Q: How does this starting nanobody sit on its target, a bacterial thioredoxin family protein?

Target: MLFRKKEENNENKNTRIKVLGSGCSKCNELEKNTKEVLKDLNIDEEVAHIKDFKEIMKYGVMTTPVLLVDEKILVSGRVPNIKELKELIQENI

Starting binder: EVQLVESGGGLVKPGGSLRLSCAASGFTVSGNSTAWFRQAPGKEREFVSAIKPNGKIEYADSVKGRFTISRDNAKNSLYLQMNSLRAEDTAVYYCAAEVKTDDDFSVFYWGQGTLVTVSS

A: The binder's CDR3 loop pairs its backbone with target Met62 and Thr64 and forms hydrogen bonds to target Ser22 and Ser25. CDR1 and framework residues cover the target helix bearing Phe53, Lys54 and Met57. All structures and outcomes here are computed, not measured.

Q: Binder Phe108, in CDR3, touches target Ile56, Met57, Val61, Met62 and Thr64. Would the Phe108→His variant bind less well?

A: No, it is predicted to bind better and becomes the incumbent, the design to beat. Histidine keeps the target Met57 contact and the backbone pairing with Met62, and adds a hydrogen bond to the Val61 backbone. That bond probably outweighs the lost nonpolar contact.

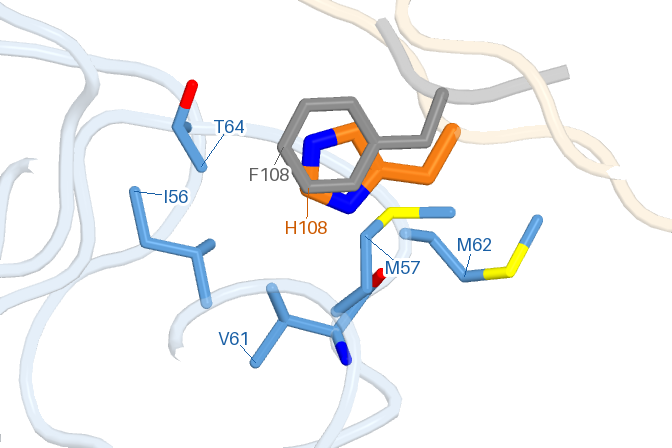
Phe108→His near target Met57, Val61 and Met62, with the old side chain gray, the new one orange and target residues blue. In every panel, a dashed line is a polar contact in that particular model; the text follows the consensus of the predictions, so the two can differ.

Q: Binder Ser33, in CDR1, rests against target Phe53, while binder His108 bonds to target Val61. Does Ser33→Thr/His108→Ile strengthen binding?

A: No, predicted binding gets far weaker, so the incumbent stays. Threonine still meets target Phe53, and isoleucine touches Met57, Val61 and Met62. Its side chain cannot hydrogen-bond, a plausible cost, though neither change is isolated.

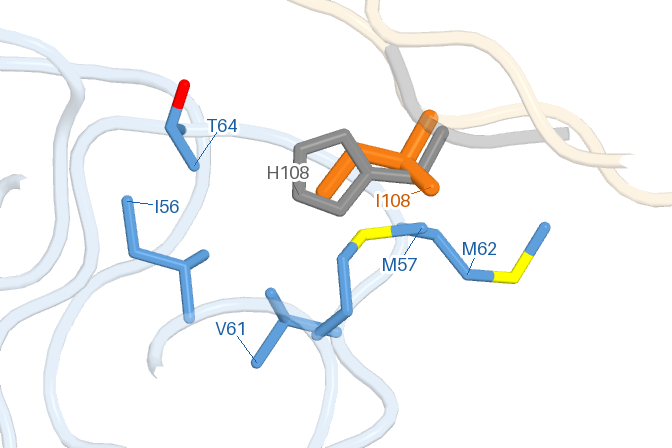
His108→Ile beside target Met57, Val61 and Met62.

Q: In CDR3, Ser106 pairs with the target Thr64 backbone, and Val107 grazes target Met62 and Thr63. How does Ser106→Asn/Val107→Ile affect recognition?

A: Predicted recognition looks essentially the same, and neither change is kept. Asparagine adds a hydrogen bond to target Thr64 without evident benefit, while isoleucine remains at the fringe.

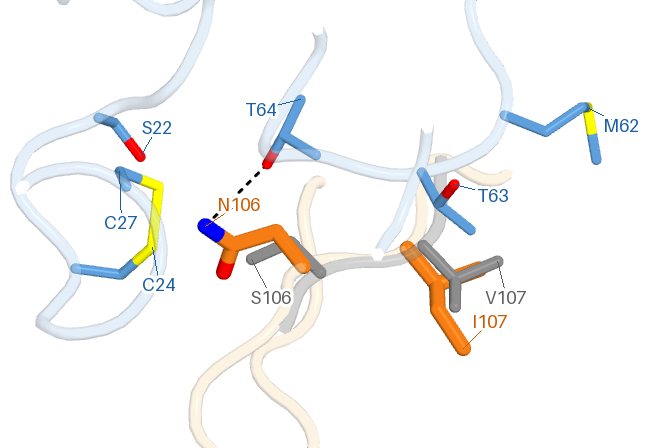
Ser106→Asn/Val107→Ile beside target Met62, Thr63 and Thr64.

Q: Binder Ala35 in CDR1 meets target Phe53. In CDR3, Ala97 skims target Met57, and Phe105 lies against target Lys26, Pro65, Gly77 and Arg78. Is binding better or worse after Ala35→Val/Ala97→Arg/Phe105→Asn?

A: Far worse, by prediction, so all three are dropped. No reliable bound arrangement emerges. Crowding from the larger residues or loss of the aromatic ring could be responsible.

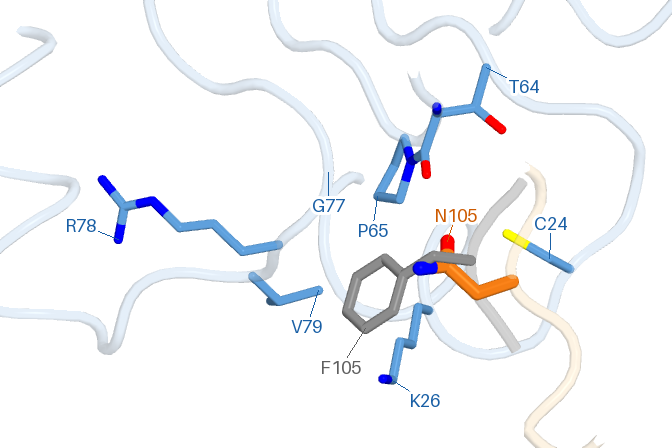
Phe105→Asn with target Lys26, Pro65, Gly77 and Arg78.

Q: Would Ser106→Asn alone, at the backbone pairing with target Thr64, hurt how the binder sticks?

A: No, no real effect is expected, and serine stays. Asparagine preserves the pairing and now bonds to target Ser22, perhaps merely replacing a bond to water.

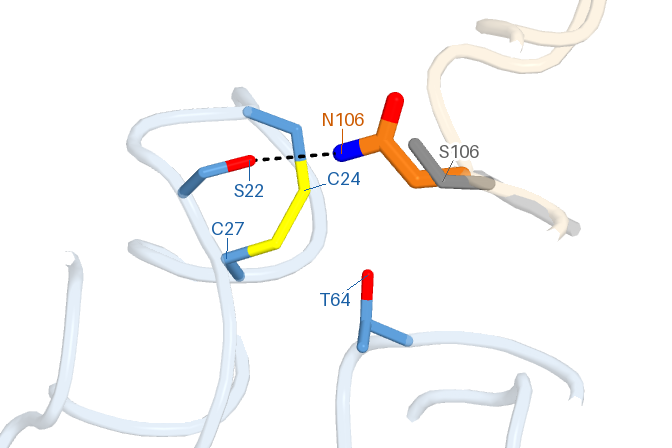
Ser106→Asn near target Ser22 and Thr64.

Q: Binder Glu98, in CDR3, hydrogen-bonds to target Ser22 and leans on Phe53. Would Glu98→Leu bind less well than the incumbent?

A: Yes, far less well in the prediction, so glutamate stays. The binder can no longer be placed with confidence, which suggests that glutamate's polar tip helps anchor it.

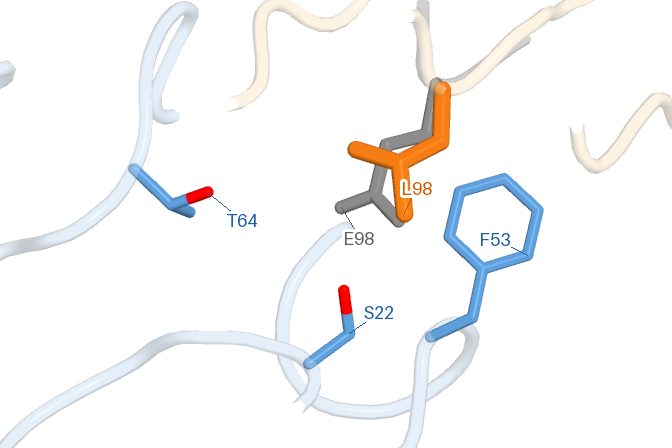
Glu98→Leu with target Ser22, Phe53 and Thr64.

Q: Binder Ser33 meets target Phe53, binder Phe105 covers the patch around target Pro65, and binder Ser106 pairs with target Thr64. Does Ser33→Asn/Phe105→Ile/Ser106→Ala strengthen binding?

A: Yes, modelled binding strengthens, making this the incumbent. Asparagine and alanine preserve the earlier contacts, while isoleucine keeps target Lys26, Pro65 and Gly77 but loses Arg78. These contacts don't explain the gain or single out a change.

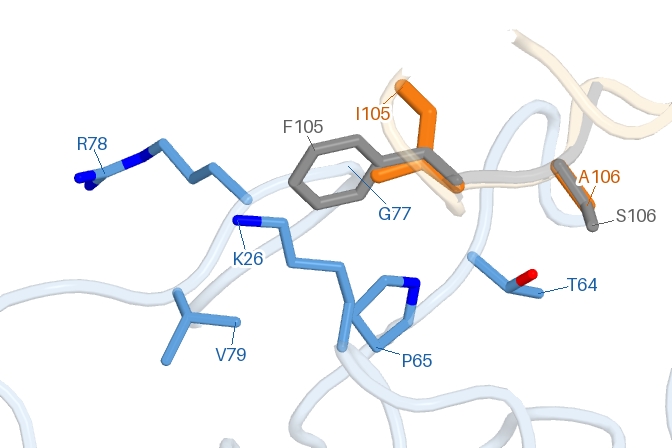
Phe105→Ile/Ser106→Ala beside target Lys26, Thr64, Pro65 and Gly77.

Q: In this new incumbent, Glu98 still engages target Ser22 and Phe53. What does Glu98→Leu do to recognition here?

A: Predicted recognition suffers badly again, and the change is discarded. No dependable complex appears, consistent with a continuing need for the hydrogen bond.

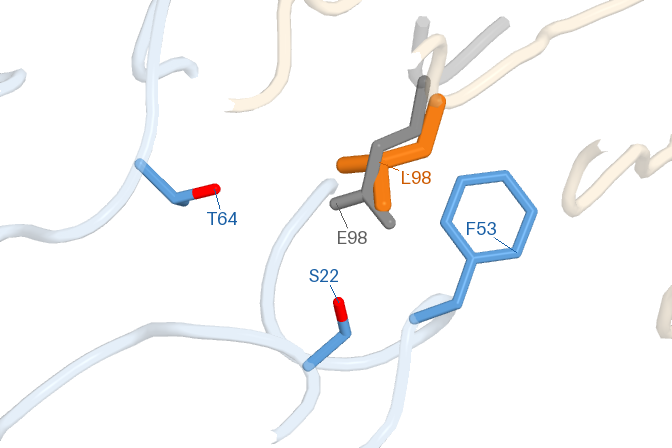
Glu98→Leu near target Ser22, Phe53 and Thr64.

Q: Binder Thr34, in CDR1, only brushes target Phe53. Would binding be better or worse after Thr34→Leu?

A: Neither, it is predicted to be similar, so threonine remains. Leucine makes equally slight contact, so this position probably contributes little directly.

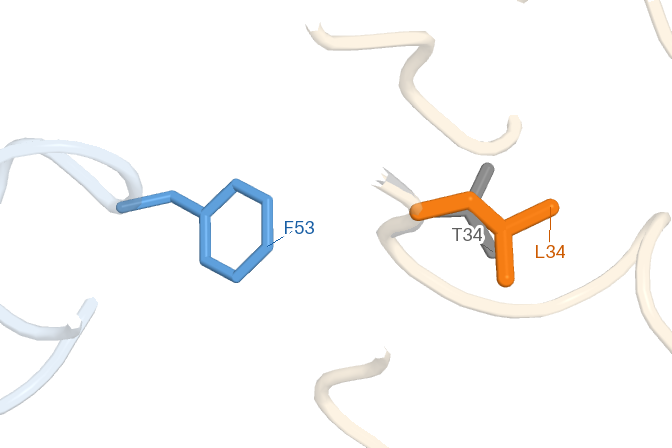
Thr34→Leu near target Phe53.

Q: Binder Thr34, Ile105 and His108 sit by target Phe53, Pro65 and Val61, respectively. Would Thr34→Val/Ile105→Phe/His108→Ile hurt?

A: Yes, it's predicted to hurt, and the incumbent stands. Valine stays marginal and phenylalanine regains target Arg78, but the bond to target Val61 disappears. Binder Ala50 and Val107 also lose their contacts with target Phe53 and Thr63. Both variants with Ile108 fare worse, which points toward the missing histidine without proving it.

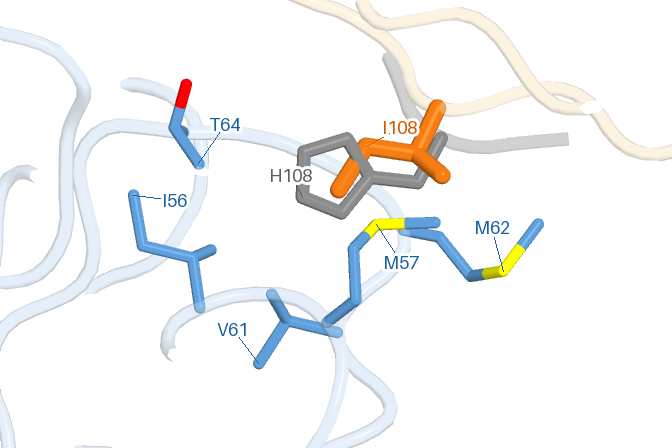
His108→Ile among target Ile56, Met57, Val61 and Met62.

Q: In CDR3, Asp104 hydrogen-bonds to the side chain and backbone of target Ser25, and Ala106 pairs with target Thr64. Would Asp104→Val/Ala106→Thr bind less well?

A: Yes, computed binding is much weaker, so neither is kept. Valine trades the target Ser25 bonds for contact with Lys26, while threonine adds a bond to Thr64. Both side chains branch near the backbone and may strain the loop.

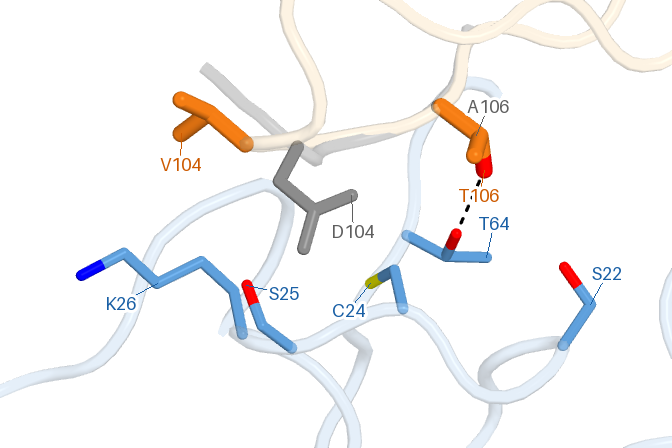
Asp104→Val/Ala106→Thr beside target Ser25, Lys26 and Thr64.

Q: Binder Lys52, in CDR2, has no lasting contact, while binder Asp104 holds target Ser25. Does Lys52→Tyr/Asp104→Gly strengthen binding?

A: Yes, predicted binding improves, and this becomes the incumbent. Tyrosine reaches target Phe53, and glycine swaps the Ser25 bonds for a backbone pairing with target Lys26. Aromatic contact, glycine's freedom to turn, or both could account for it.

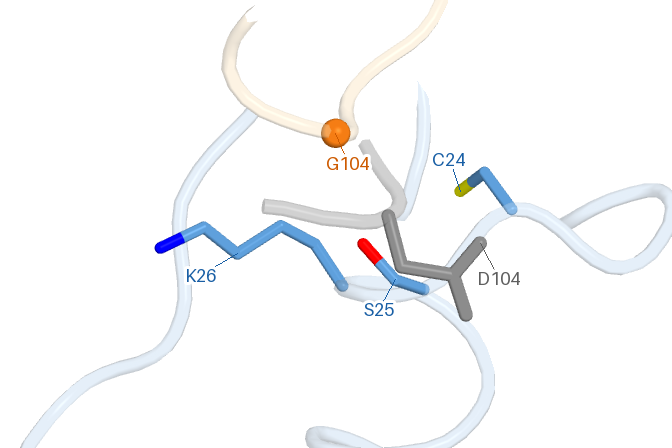
Asp104→Gly alongside target Cys24, Ser25 and Lys26.

Q: Binder Glu98 and His108 hydrogen-bond to target Ser22 and Val61, respectively. Could you explain the effect of Glu98→Ile/His108→Tyr on recognition?

A: Modelled recognition suffers, so the incumbent holds. Isoleucine touches target Phe53 and Met57, and tyrosine spreads over Ile56, Met57, Met62 and Thr64, but both original bonds vanish. New bonds from binder Lys100 and Asp103 to target Gly23 and Lys26 apparently fail to compensate.

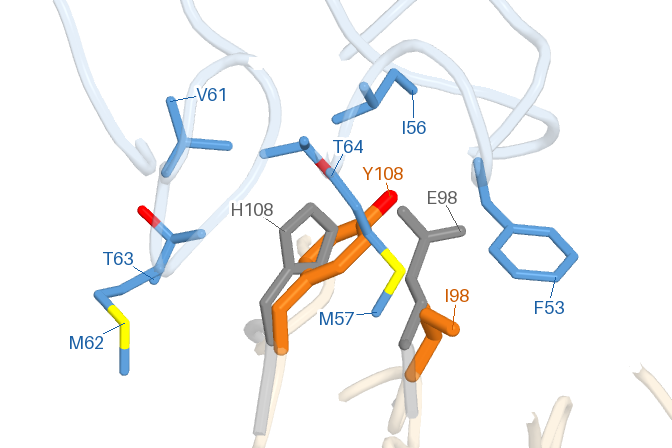
Glu98→Ile/His108→Tyr with target Phe53, Met57, Val61 and Met62.

Q: Would binding be better or worse with just Glu98→Val, at that contact with target Ser22 and Phe53?

A: Far worse, the prediction says, and glutamate stays. Valine retains target Phe53 but loses Ser22, and binder His108 loses its bond to target Val61. Glutamate may therefore help position the rest of the loop.

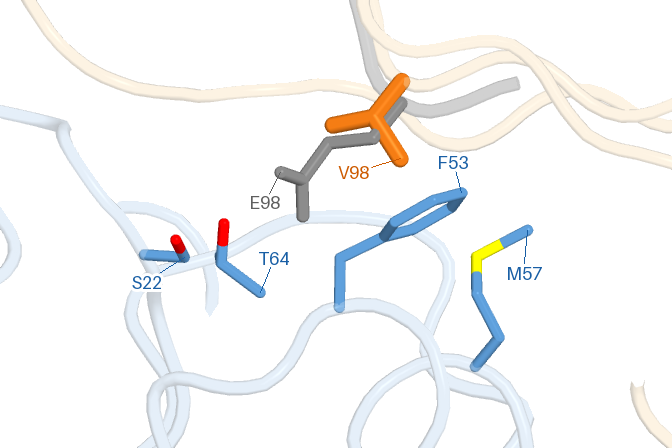
Glu98→Val near target Ser22, Phe53 and Met57.

Q: In CDR2, Tyr52 meets target Phe53, and Glu58 forms a salt bridge with target Lys54 near the like-charged target Asp52. Binder Ile105 covers target Lys26, Pro65 and Gly77. Would Tyr52→Phe/Glu58→Asp/Ile105→Val hurt?

A: Yes, weaker binding is expected, so none is adopted. The contacts and salt bridge persist and the like charges separate, leaving the loss unexplained. The smaller side chains may simply fit less closely.

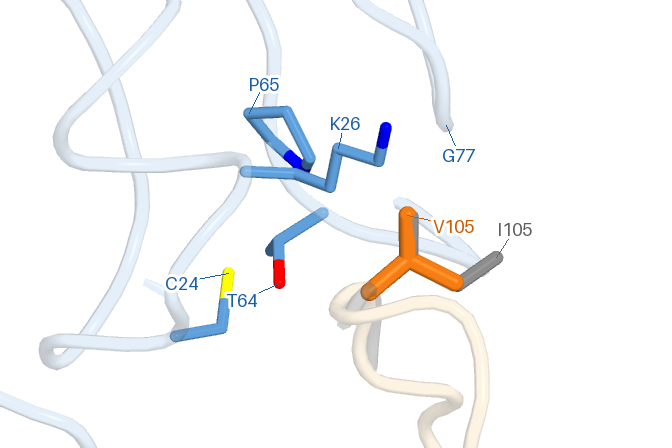
Ile105→Val beside target Lys26, Pro65 and Gly77.

Q: Binder Ala96, at the base of CDR3, scarcely reaches target Met57. Would Ala96→Val bind less well?

A: No, it is predicted to bind about as well, and alanine stays. Valine makes fuller contact with target Met57, which may already be adequately covered.

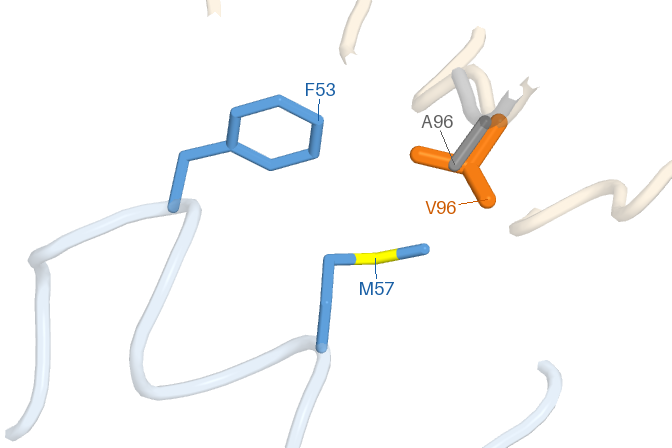
Ala96→Val near target Phe53 and Met57.

Q: Which design comes out best overall?

A: The one carrying Ser33→Asn/Lys52→Tyr/Asp104→Gly/Phe105→Ile/Ser106→Ala/Phe108→His. It is predicted to bind far better than the start, with a confidently modelled interface.

Final binder: EVQLVESGGGLVKPGGSLRLSCAASGFTVSGNNTAWFRQAPGKEREFVSAIYPNGKIEYADSVKGRFTISRDNAKNSLYLQMNSLRAEDTAVYYCAAEVKTDDGIAVHYWGQGTLVTVSS

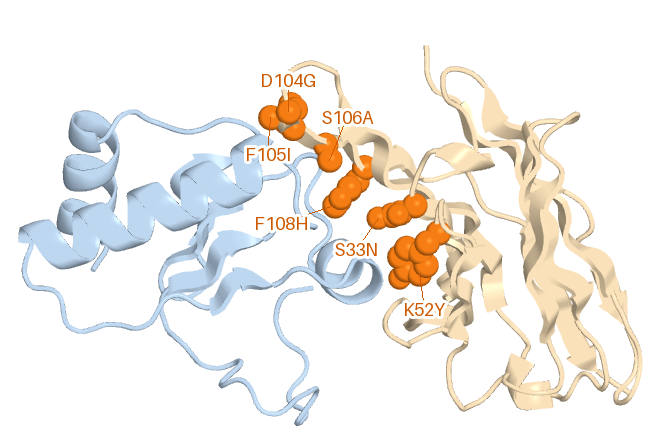
The final complex, with the target pale blue, the binder pale orange and side chains that differ from the start as orange spheres.

Q: What does this target want from a binder?

A: The predictions favor well-placed hydrogen bonds beside a covered helix. Binder Glu98 bonds to target Ser22, and binder His108 to the target Val61 backbone. These two have the clearest support from single changes. Binder Gly104, Ala106 and His108 pair backbones with target Lys26, Thr64 and Met62, and small residues suffice at the first two.

The favored design also surrounds target Phe53 with binder Asn33, Ala35, Ala50 and Tyr52, and target Met57 with the aromatic framework residues Phe37 and Trp110. Binder Phe47 and Glu58 meet target Lys54, while the binder's nonpolar Ile105 covers target Pro65.

The predictions argue most strongly against aliphatic replacements for binder Glu98. More tentatively, since those changes come in groups, they disfavor isoleucine or tyrosine at 108, branched residues at 104 and 106 together, and trimming 52, 58 and 105 at once.